Q: What chemical problem does this site on the DUF5659 domain-containing protein from Candidatus Woesebacteria pose?

A: Its strands and loops mix greasy side chains with charges and polar backbone. A binder must cover the greasy parts while offering partners to the polar groups it strips of water. All structures and binding effects here are model predictions, not experimental findings.

Q: The target sequence is: MEKQTELFKTSDIKSSAYLLTEGISIVKIIKSDPQKVHFCFPNTPEVKNLLQRYWTNRASANPRLLFDNFDYLKGLIHRDYEI

The starting antibody Fv is: VH: EVQLVQSGPELKKPGASVKVSCKASGYTRTLPVNNWVRQAPGQGLEWMGWISFNTRILTYADDFKGRFVFSLDTSVSTAYLQISSLKAEDTAVYYCERDLIGSNWGQGTLVTVSS VL: DIQVTQSPSSLSASVGDRVTITCITSTDDDVTLNWYQQKPGKVPKLLISGTSYLRPGVPSRFSGSGSGTDFTLTISSLQPEDVATYYCLQDDGIPPTFGQGTKVEIK

Co-folded model of the target and the binder:
Amino acid sequence: MEKQTELFKTSDIKSSAYLLTEGISIVKIIKSDPQKVHFCFPNTPEVKNLLQRYWTNRASANPRLLFDNFDYLKGLIHRDYEI
Amino acid sequence: EVQLVQSGPELKKPGASVKVSCKASGYTRTLPVNNWVRQAPGQGLEWMGWISFNTRILTYADDFKGRFVFSLDTSVSTAYLQISSLKAEDTAVYYCERDLIGSNWGQGTLVTVSS
Amino acid sequence: DIQVTQSPSSLSASVGDRVTITCITSTDDDVTLNWYQQKPGKVPKLLISGTSYLRPGVPSRFSGSGSGTDFTLTISSLQPEDVATYYCLQDDGIPPTFGQGTKVEIK
Repeated sequence: MEKQTELFKTSDIKSSAYLLTEGISIVKIIKSDPQKVHFCFPNTPEVKNLLQRYWTNRASANPRLLFDNFDYLKGLIHRDYEI
Repeated sequence: EVQLVQSGPELKKPGASVKVSCKASGYTRTLPVNNWVRQAPGQGLEWMGWISFNTRILTYADDFKGRFVFSLDTSVSTAYLQISSLKAEDTAVYYCERDLIGSNWGQGTLVTVSS
Repeated sequence: DIQVTQSPSSLSASVGDRVTITCITSTDDDVTLNWYQQKPGKVPKLLISGTSYLRPGVPSRFSGSGSGTDFTLTISSLQPEDVATYYCLQDDGIPPTFGQGTKVEIK
């Protein structure tokens, strides 16, 4: 089930939290610059559509899940590894 | 501390196949990605591509689209590189590297392809 | 894929000299570079990540800089233990690309 897919790369935490809330998985994280972490998501029509909705103020999401995902991403930025 | 242990050296004839393994021990990073890097004798480092444990999404560098296949066994935290239809020019050391703090590299696997 | 051109391919300098190695990328779109040191028979070691962030345990004589397409690794005072081949890696994640390497030797 290994699949070659183009990636969408972003450092924007809020839109990334929205993508997580809509069920999109992070493919990888780039932390080579600790002051500017990048999140990589699949660059699919679904993700493009979700981002369009987000940036045009038409997105809708469960607020508890959105805040939980935002906090999760903030945690990933500040931690470099898992125990 | 994460340690990456690769399978041992291989001596192969042209046309054969080889499968190199890279197993992590110790802690693993959140959303680990396994990178494969080739270094032919006396040559520089070549990034072959990567595969995500979390999503199984992968990317091959252009020169490695074809005979090179990445795969995973997540149950044992192991990544695989398979090379089919081996050619003499595939002779190299193959490294795995995971995108971890401190740049964790495996010890390398020498694959020698000779008639 | 992003291309990276590293120069020089080799250099020879005296202990105490300032050494500069350059990588030029084919695009300037949010590119950062990592710098690796590889001694003969050893695995590569990360010196600098994110263009300028010195990794823990790496001597302070190593520094990195750059923006846009032009990036440099500087060794402010070359030491005998710095004899190695140095590689840059652009790490935008799609996919990473190594420079060709720079072999550094002592005169």

HC and LC mark its heavy and light chains, each numbered sequentially. Is HC V33A/L58M/I101T a gain, a loss or neutral for binding?

A: A predicted loss. In the starting design, HC Val33 rests on target Lys28, HC Leu58 lies along target Glu2 to Gln4, and HC Ile101 meets target Asp80 and Tyr81. The mutant has no reliable pose, so its contacts cannot explain the result.

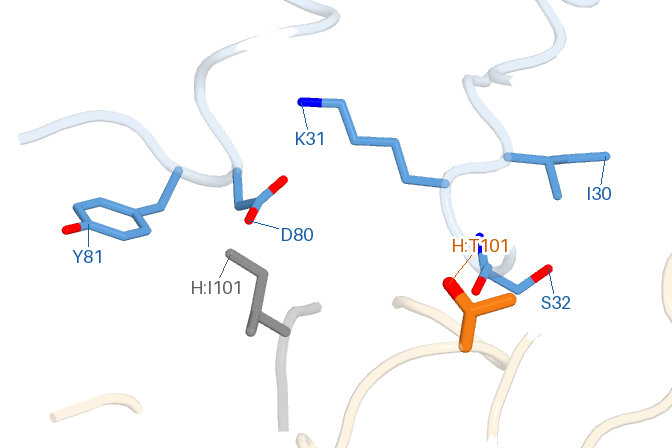
HC I101T overlaid on the earlier pose near target Asp80 and Tyr81, with the old side chain gray, the new one orange and target residues blue. The close-ups each come from a single predicted structure, whose polar contacts are dashed; only those that persist from model to model count as bonds in the text.

Q: Briefly, what does HC T59V/LC T32D/LC I94T do to binding?

A: It is predicted to improve it, and these swaps are carried forward. HC 59 and LC 32 only graze the target before and after, while LC Thr94 gives up isoleucine's packing on target Leu7. Elsewhere, LC Asp91 gains a salt bridge to target Lys28, and HC Tyr60 a backbone hydrogen bond to target Gln4. These may outweigh the losses, which include LC Asp30's salt bridge to target Lys36.

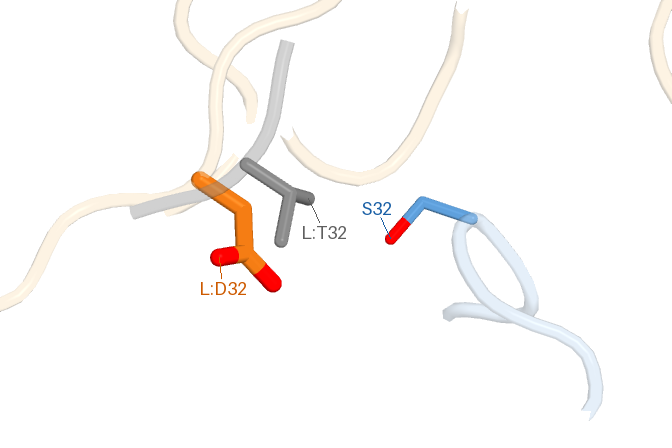
LC T32D beside target Ser32.

Q: How does HC N54W/LC R55Q fare against the best design so far?

A: Far worse in the prediction, with no dependable pose. HC Asn54 normally hydrogen-bonds to the backbone of target Ile26, whereas LC Arg55 only brushes target Lys31 and Ser32. Replacing a compact amide with a bulky ring may break that bond, though the swaps are not separated.

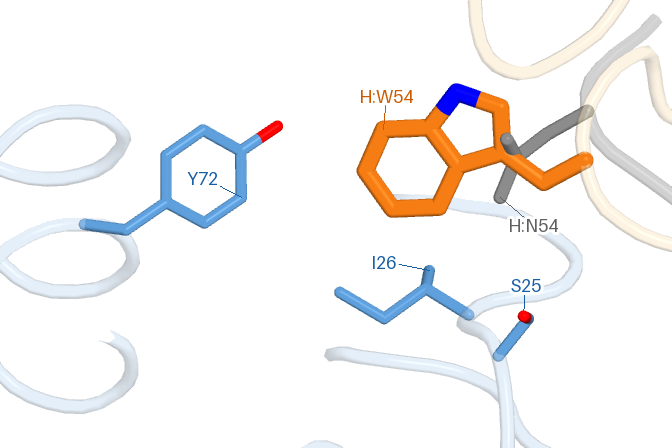
HC N54W with target Ser25, Ile26 and Tyr72.

Q: Could HC V33F/L58F give a tighter hold?

A: No, a much looser one is expected. HC Val33 sits against target Lys28, and HC Leu58 against target Glu2 and Lys3. Aromatic rings may need more room than is available, but the mutant's placement is too uncertain to tell.

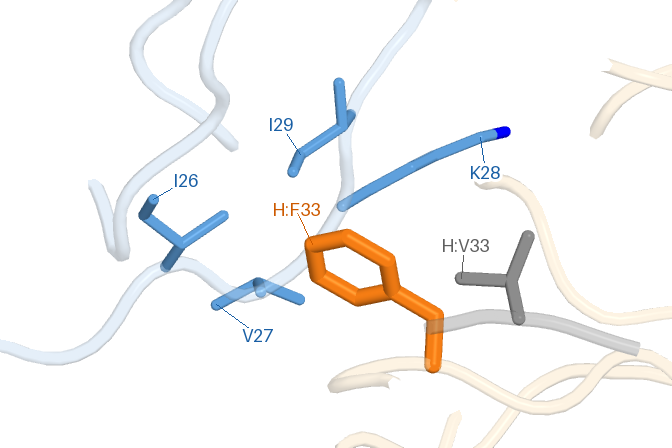
HC V33F beside target Ile26 through Ile29.

Q: Gain, loss or neutral for HC S52G/LC D91L?

A: A large computed loss, without a trustworthy pose. HC Ser52 hydrogen-bonds to target Val27's backbone, and LC Asp91 pairs with target Lys28. Glycine has no hydroxyl and leucine no charge, so either swap could be costly.

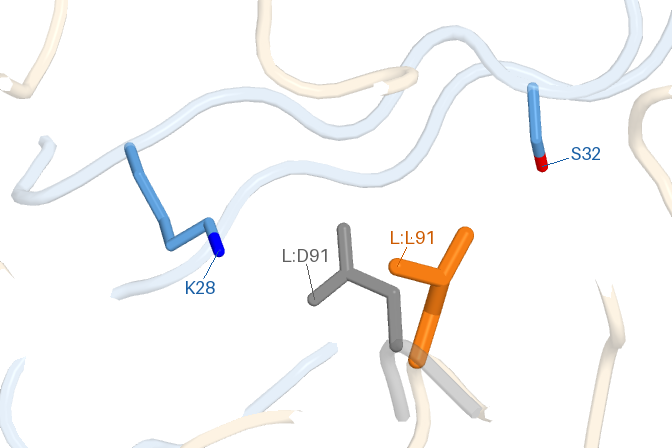
LC D91L overlaid on the earlier pose with target Lys28 and Ser32.

Q: What about HC T55L/D99F and binding?

A: It is predicted to impair it severely. HC Thr55 nestles against target Ser25 and Val27, and HC Asp99 skims target Lys28 and Ile29. Both replacements are larger and greasier, and an acid near a lysine disappears. With no credible pose, these remain possible causes only.

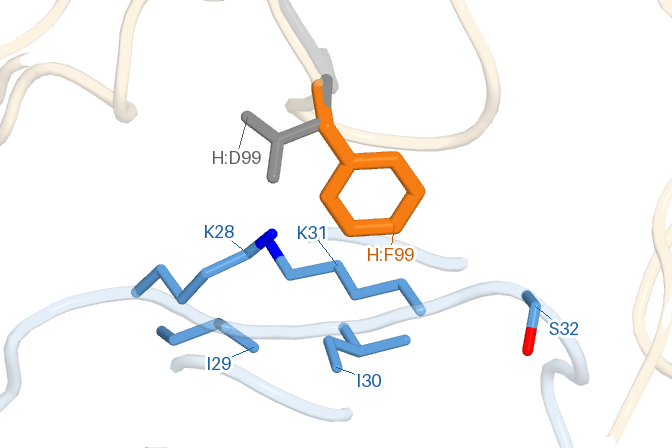
HC D99F overlaid on the earlier pose beside target Lys28 through Ser32.

Q: How does HC T55W/HC I57Q/LC S49N compare?

A: It fares worse in the model, and its pose is unresolved. Besides enlarging HC Thr55, it puts a polar amide where HC Ile57 covers target Thr5, Val27 and Pro42. It also replaces LC Ser49, which hydrogen-bonds to target Ser32's backbone. Any of these could disturb the fit.

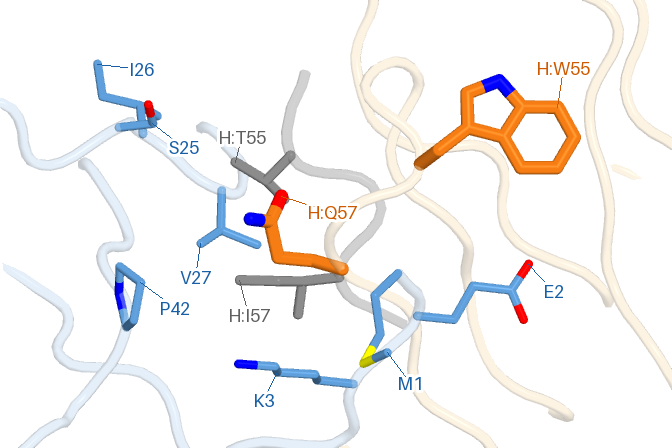
HC I57Q and T55W overlaid on the earlier pose near target Ser25, Val27 and Pro42.

Q: Could LC P95Y tighten the hold?

A: Yes, a tighter hold is predicted, and this swap stays. The proline makes no lasting contact, and the tyrosine only grazes target Lys3, Gln4 and Glu6. However, LC Gly93 gains a backbone hydrogen bond to target Lys28, and LC Asp30 gains one, plus packing, with target Lys9, while HC Ile57 leaves target Thr5. The benefit may be indirect, with the loop settling differently once freed of proline's ring.

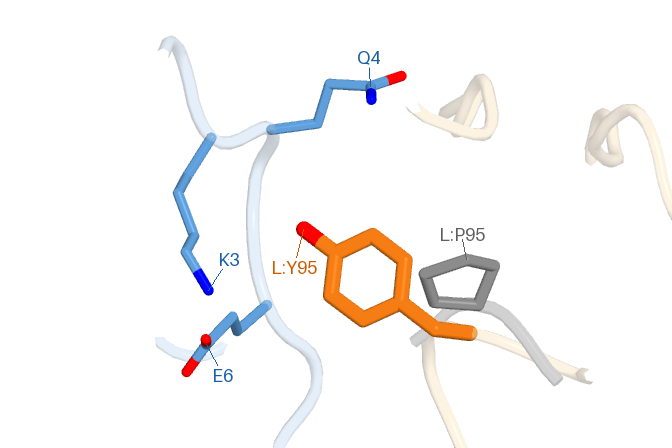
LC P95Y near target Lys3, Gln4 and Glu6.

Q: How would you label HC L31F/LC D91L/LC G93T?

A: A large predicted loss. HC Phe31 fails to keep leucine's contact with target Ile26 and Ile29, and LC Leu91 cannot form the salt bridge to target Lys28. LC Thr93 keeps its backbone bond and adds packing on target Leu7, Lys9 and Cys40, but LC Asp30 lets go of target Lys9, and LC Thr94 loses a hydrogen bond to target Leu7's backbone. The extra packing apparently cannot compensate.

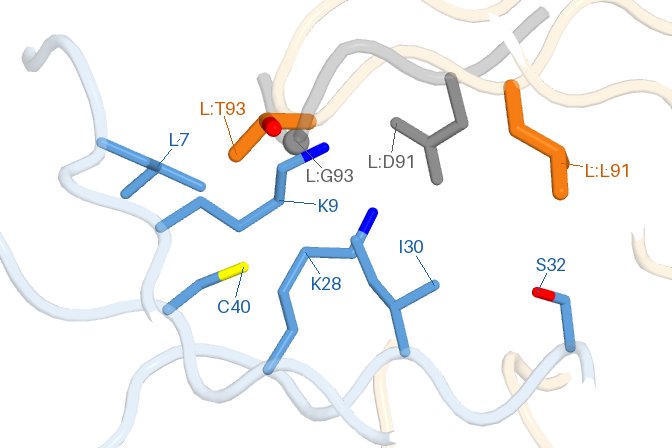
LC G93T and D91L with target Leu7, Lys9, Lys28 and Cys40.

Q: In brief, LC G93A/P96L and binding?

A: The model says it improves, so both swaps are kept. LC Ala93 retains the backbone bond to target Lys28 and adds packing on target Lys9. LC Leu96, like the proline, hardly meets target Lys28. The added methyl plausibly fills a small gap, though a change in loop shape could also contribute.

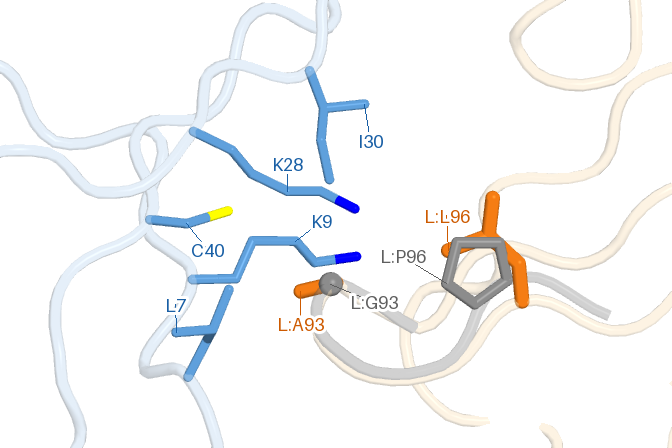
LC G93A and P96L with target Leu7, Lys9 and Lys28.

Q: How does LC Y53H fare against the best design so far?

A: About equally, by prediction, so tyrosine stays. Either ring lies against target Asp33 and Pro34. Histidine adds a hydrogen bond to that aspartate, and LC Asp30 gains a salt bridge to target Lys9. Perhaps these bonds only repay the cost of displacing water.

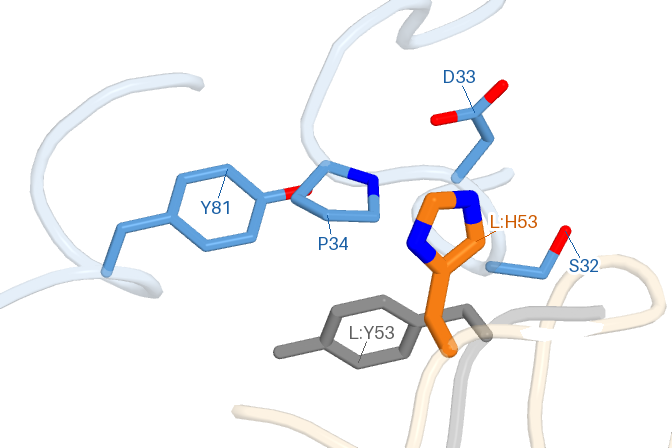
LC Y53H with target Asp33 and Pro34.

Q: Could HC R29S/L58T/I101S give a firmer grip?

A: Yes, a firmer one is expected, and the swaps are carried forward. HC Arg29 presses against target Arg79, positive charge against positive charge, and serine withdraws from that contact. HC Thr58 trades leucine's packing on target Glu2 for a light touch on Gln4, while HC 101 has no stable contact either way. HC Lys65 takes over from HC Val59 against target Gln4, and LC Asp30 forms a salt bridge with target Lys9. Relief of repulsion is a likely contributor, but no mutant isolates it.

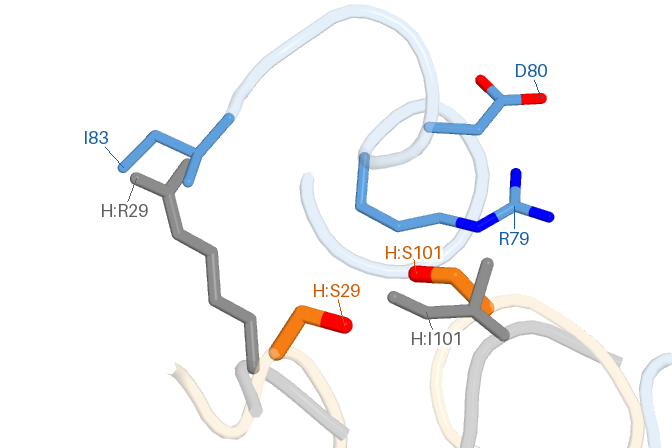
HC R29S and I101S near target Arg79, Asp80 and Ile83.

Q: Is HC W50I/HC S52F/LC D91M a gain, a loss or neutral?

A: A large loss in the model. HC Ile50 abandons tryptophan's packing on target Leu7 and Val27. HC Phe52 covers those residues but lacks serine's bond to Val27's backbone. LC Met91 forfeits the salt bridge to target Lys28. The HC Asn54 hydrogen bond and LC Asp30 salt bridge also go. New greasy contacts seem a poor substitute for these polar pairings.

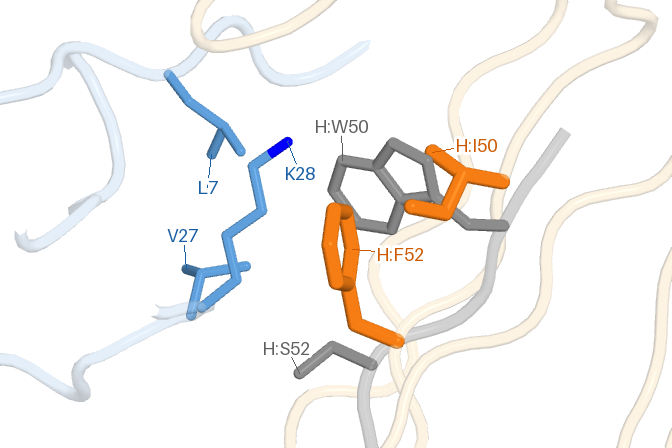
HC S52F and W50I with target Leu7, Val27 and Lys28.

Q: What does HC L31M/HC W50M/LC G50H do to binding?

A: It is computed to impair it. HC Met31 keeps target Ile26 and Ile29 and also reaches Tyr72, while LC His50 packs on target Ser32 and Asp33, where glycine hardly touches. But HC Met50 only skims target Leu7 and Val27, and LC Asp30 loses its backbone bond to target Lys9. A slender chain may be unable to replace tryptophan's broad face.

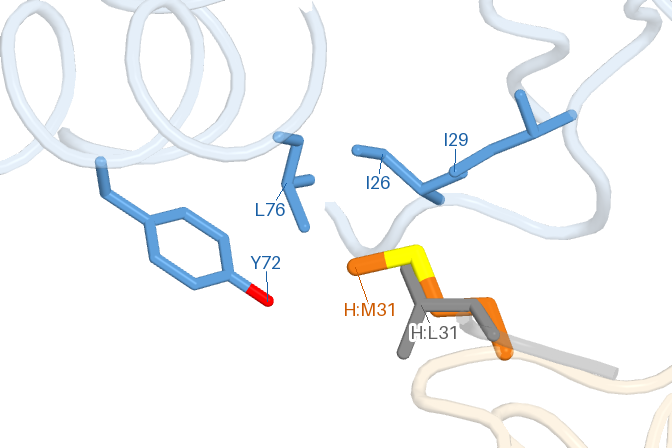
HC L31M with target Ile26, Ile29, Tyr72 and Leu76.

Q: How does HC T55W/HC D99Y/LC G50Q compare?

A: It is predicted to fare far worse, with no convincing pose. HC Thr55 fits against target Ser25 and Val27, HC Asp99 brushes target Ile29 and Lys31, and LC Gly50 brushes target Ser32. All grow larger, so crowding is possible, but there are no reliable new contacts to confirm it.

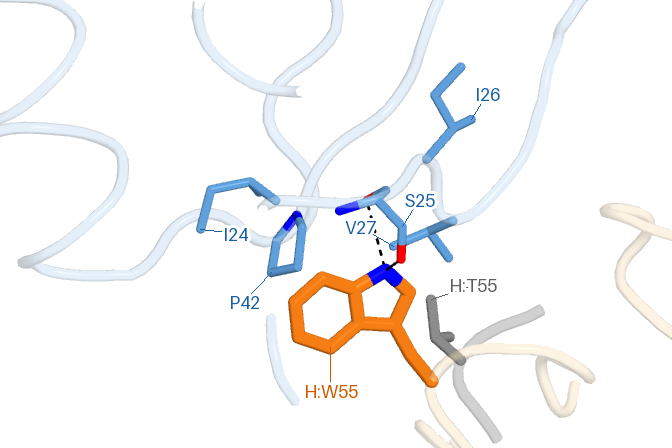
HC T55W beside target Ser25, Ile26, Val27 and Pro42.

Q: Which design is best overall?

A: The one combining HC R29S/L58T/T59V/I101S with LC T32D/G93A/I94T/P95Y/P96L. It is predicted to bind far better than the start, with a confidently modelled interface.

Its sequence is: VH: EVQLVQSGPELKKPGASVKVSCKASGYTSTLPVNNWVRQAPGQGLEWMGWISFNTRITVYADDFKGRFVFSLDTSVSTAYLQISSLKAEDTAVYYCERDLSGSNWGQGTLVTVSS VL: DIQVTQSPSSLSASVGDRVTITCITSTDDDVDLNWYQQKPGKVPKLLISGTSYLRPGVPSRFSGSGSGTDFTLTISSLQPEDVATYYCLQDDATYLTFGQGTKVEIK

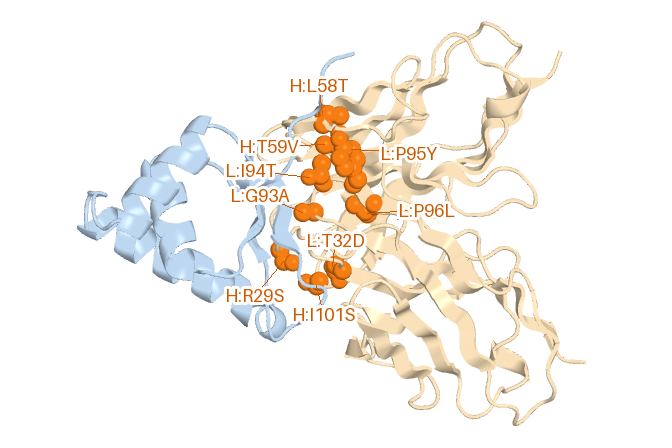
The final complex, with the target pale blue, the binder pale orange and side chains that differ from the start as orange spheres.

Q: What does this target want from a binder?

A: The predictions favor fitted hydrophobic cover: HC Trp50's broad ring on target Leu7 and Val27, with aliphatic HC Leu31 on target Ile26 and Ile29, HC Val33 on target Lys28, and HC Ile57 on target Val27 and Pro42.

They favor small polar side chains bonding to target backbone: HC Ser52 to Val27, HC Asn54 to Ile26, LC Ser49 to Ser32 and LC Thr94 to Leu7. Acids at LC 91 and LC 30 answer target Lys28 and Lys9, with a small LC Ala93 contacting both lysines. At LC 95, tyrosine is preferred to proline, while tyrosine and histidine serve similarly at LC 53.

They disfavor positive charge beside target Arg79, removing LC Asp91's acid or HC Trp50's ring, and adding bulk at HC 52, 54, 55 or 99. Those cautions come from combined swaps, so each position's share remains an inference.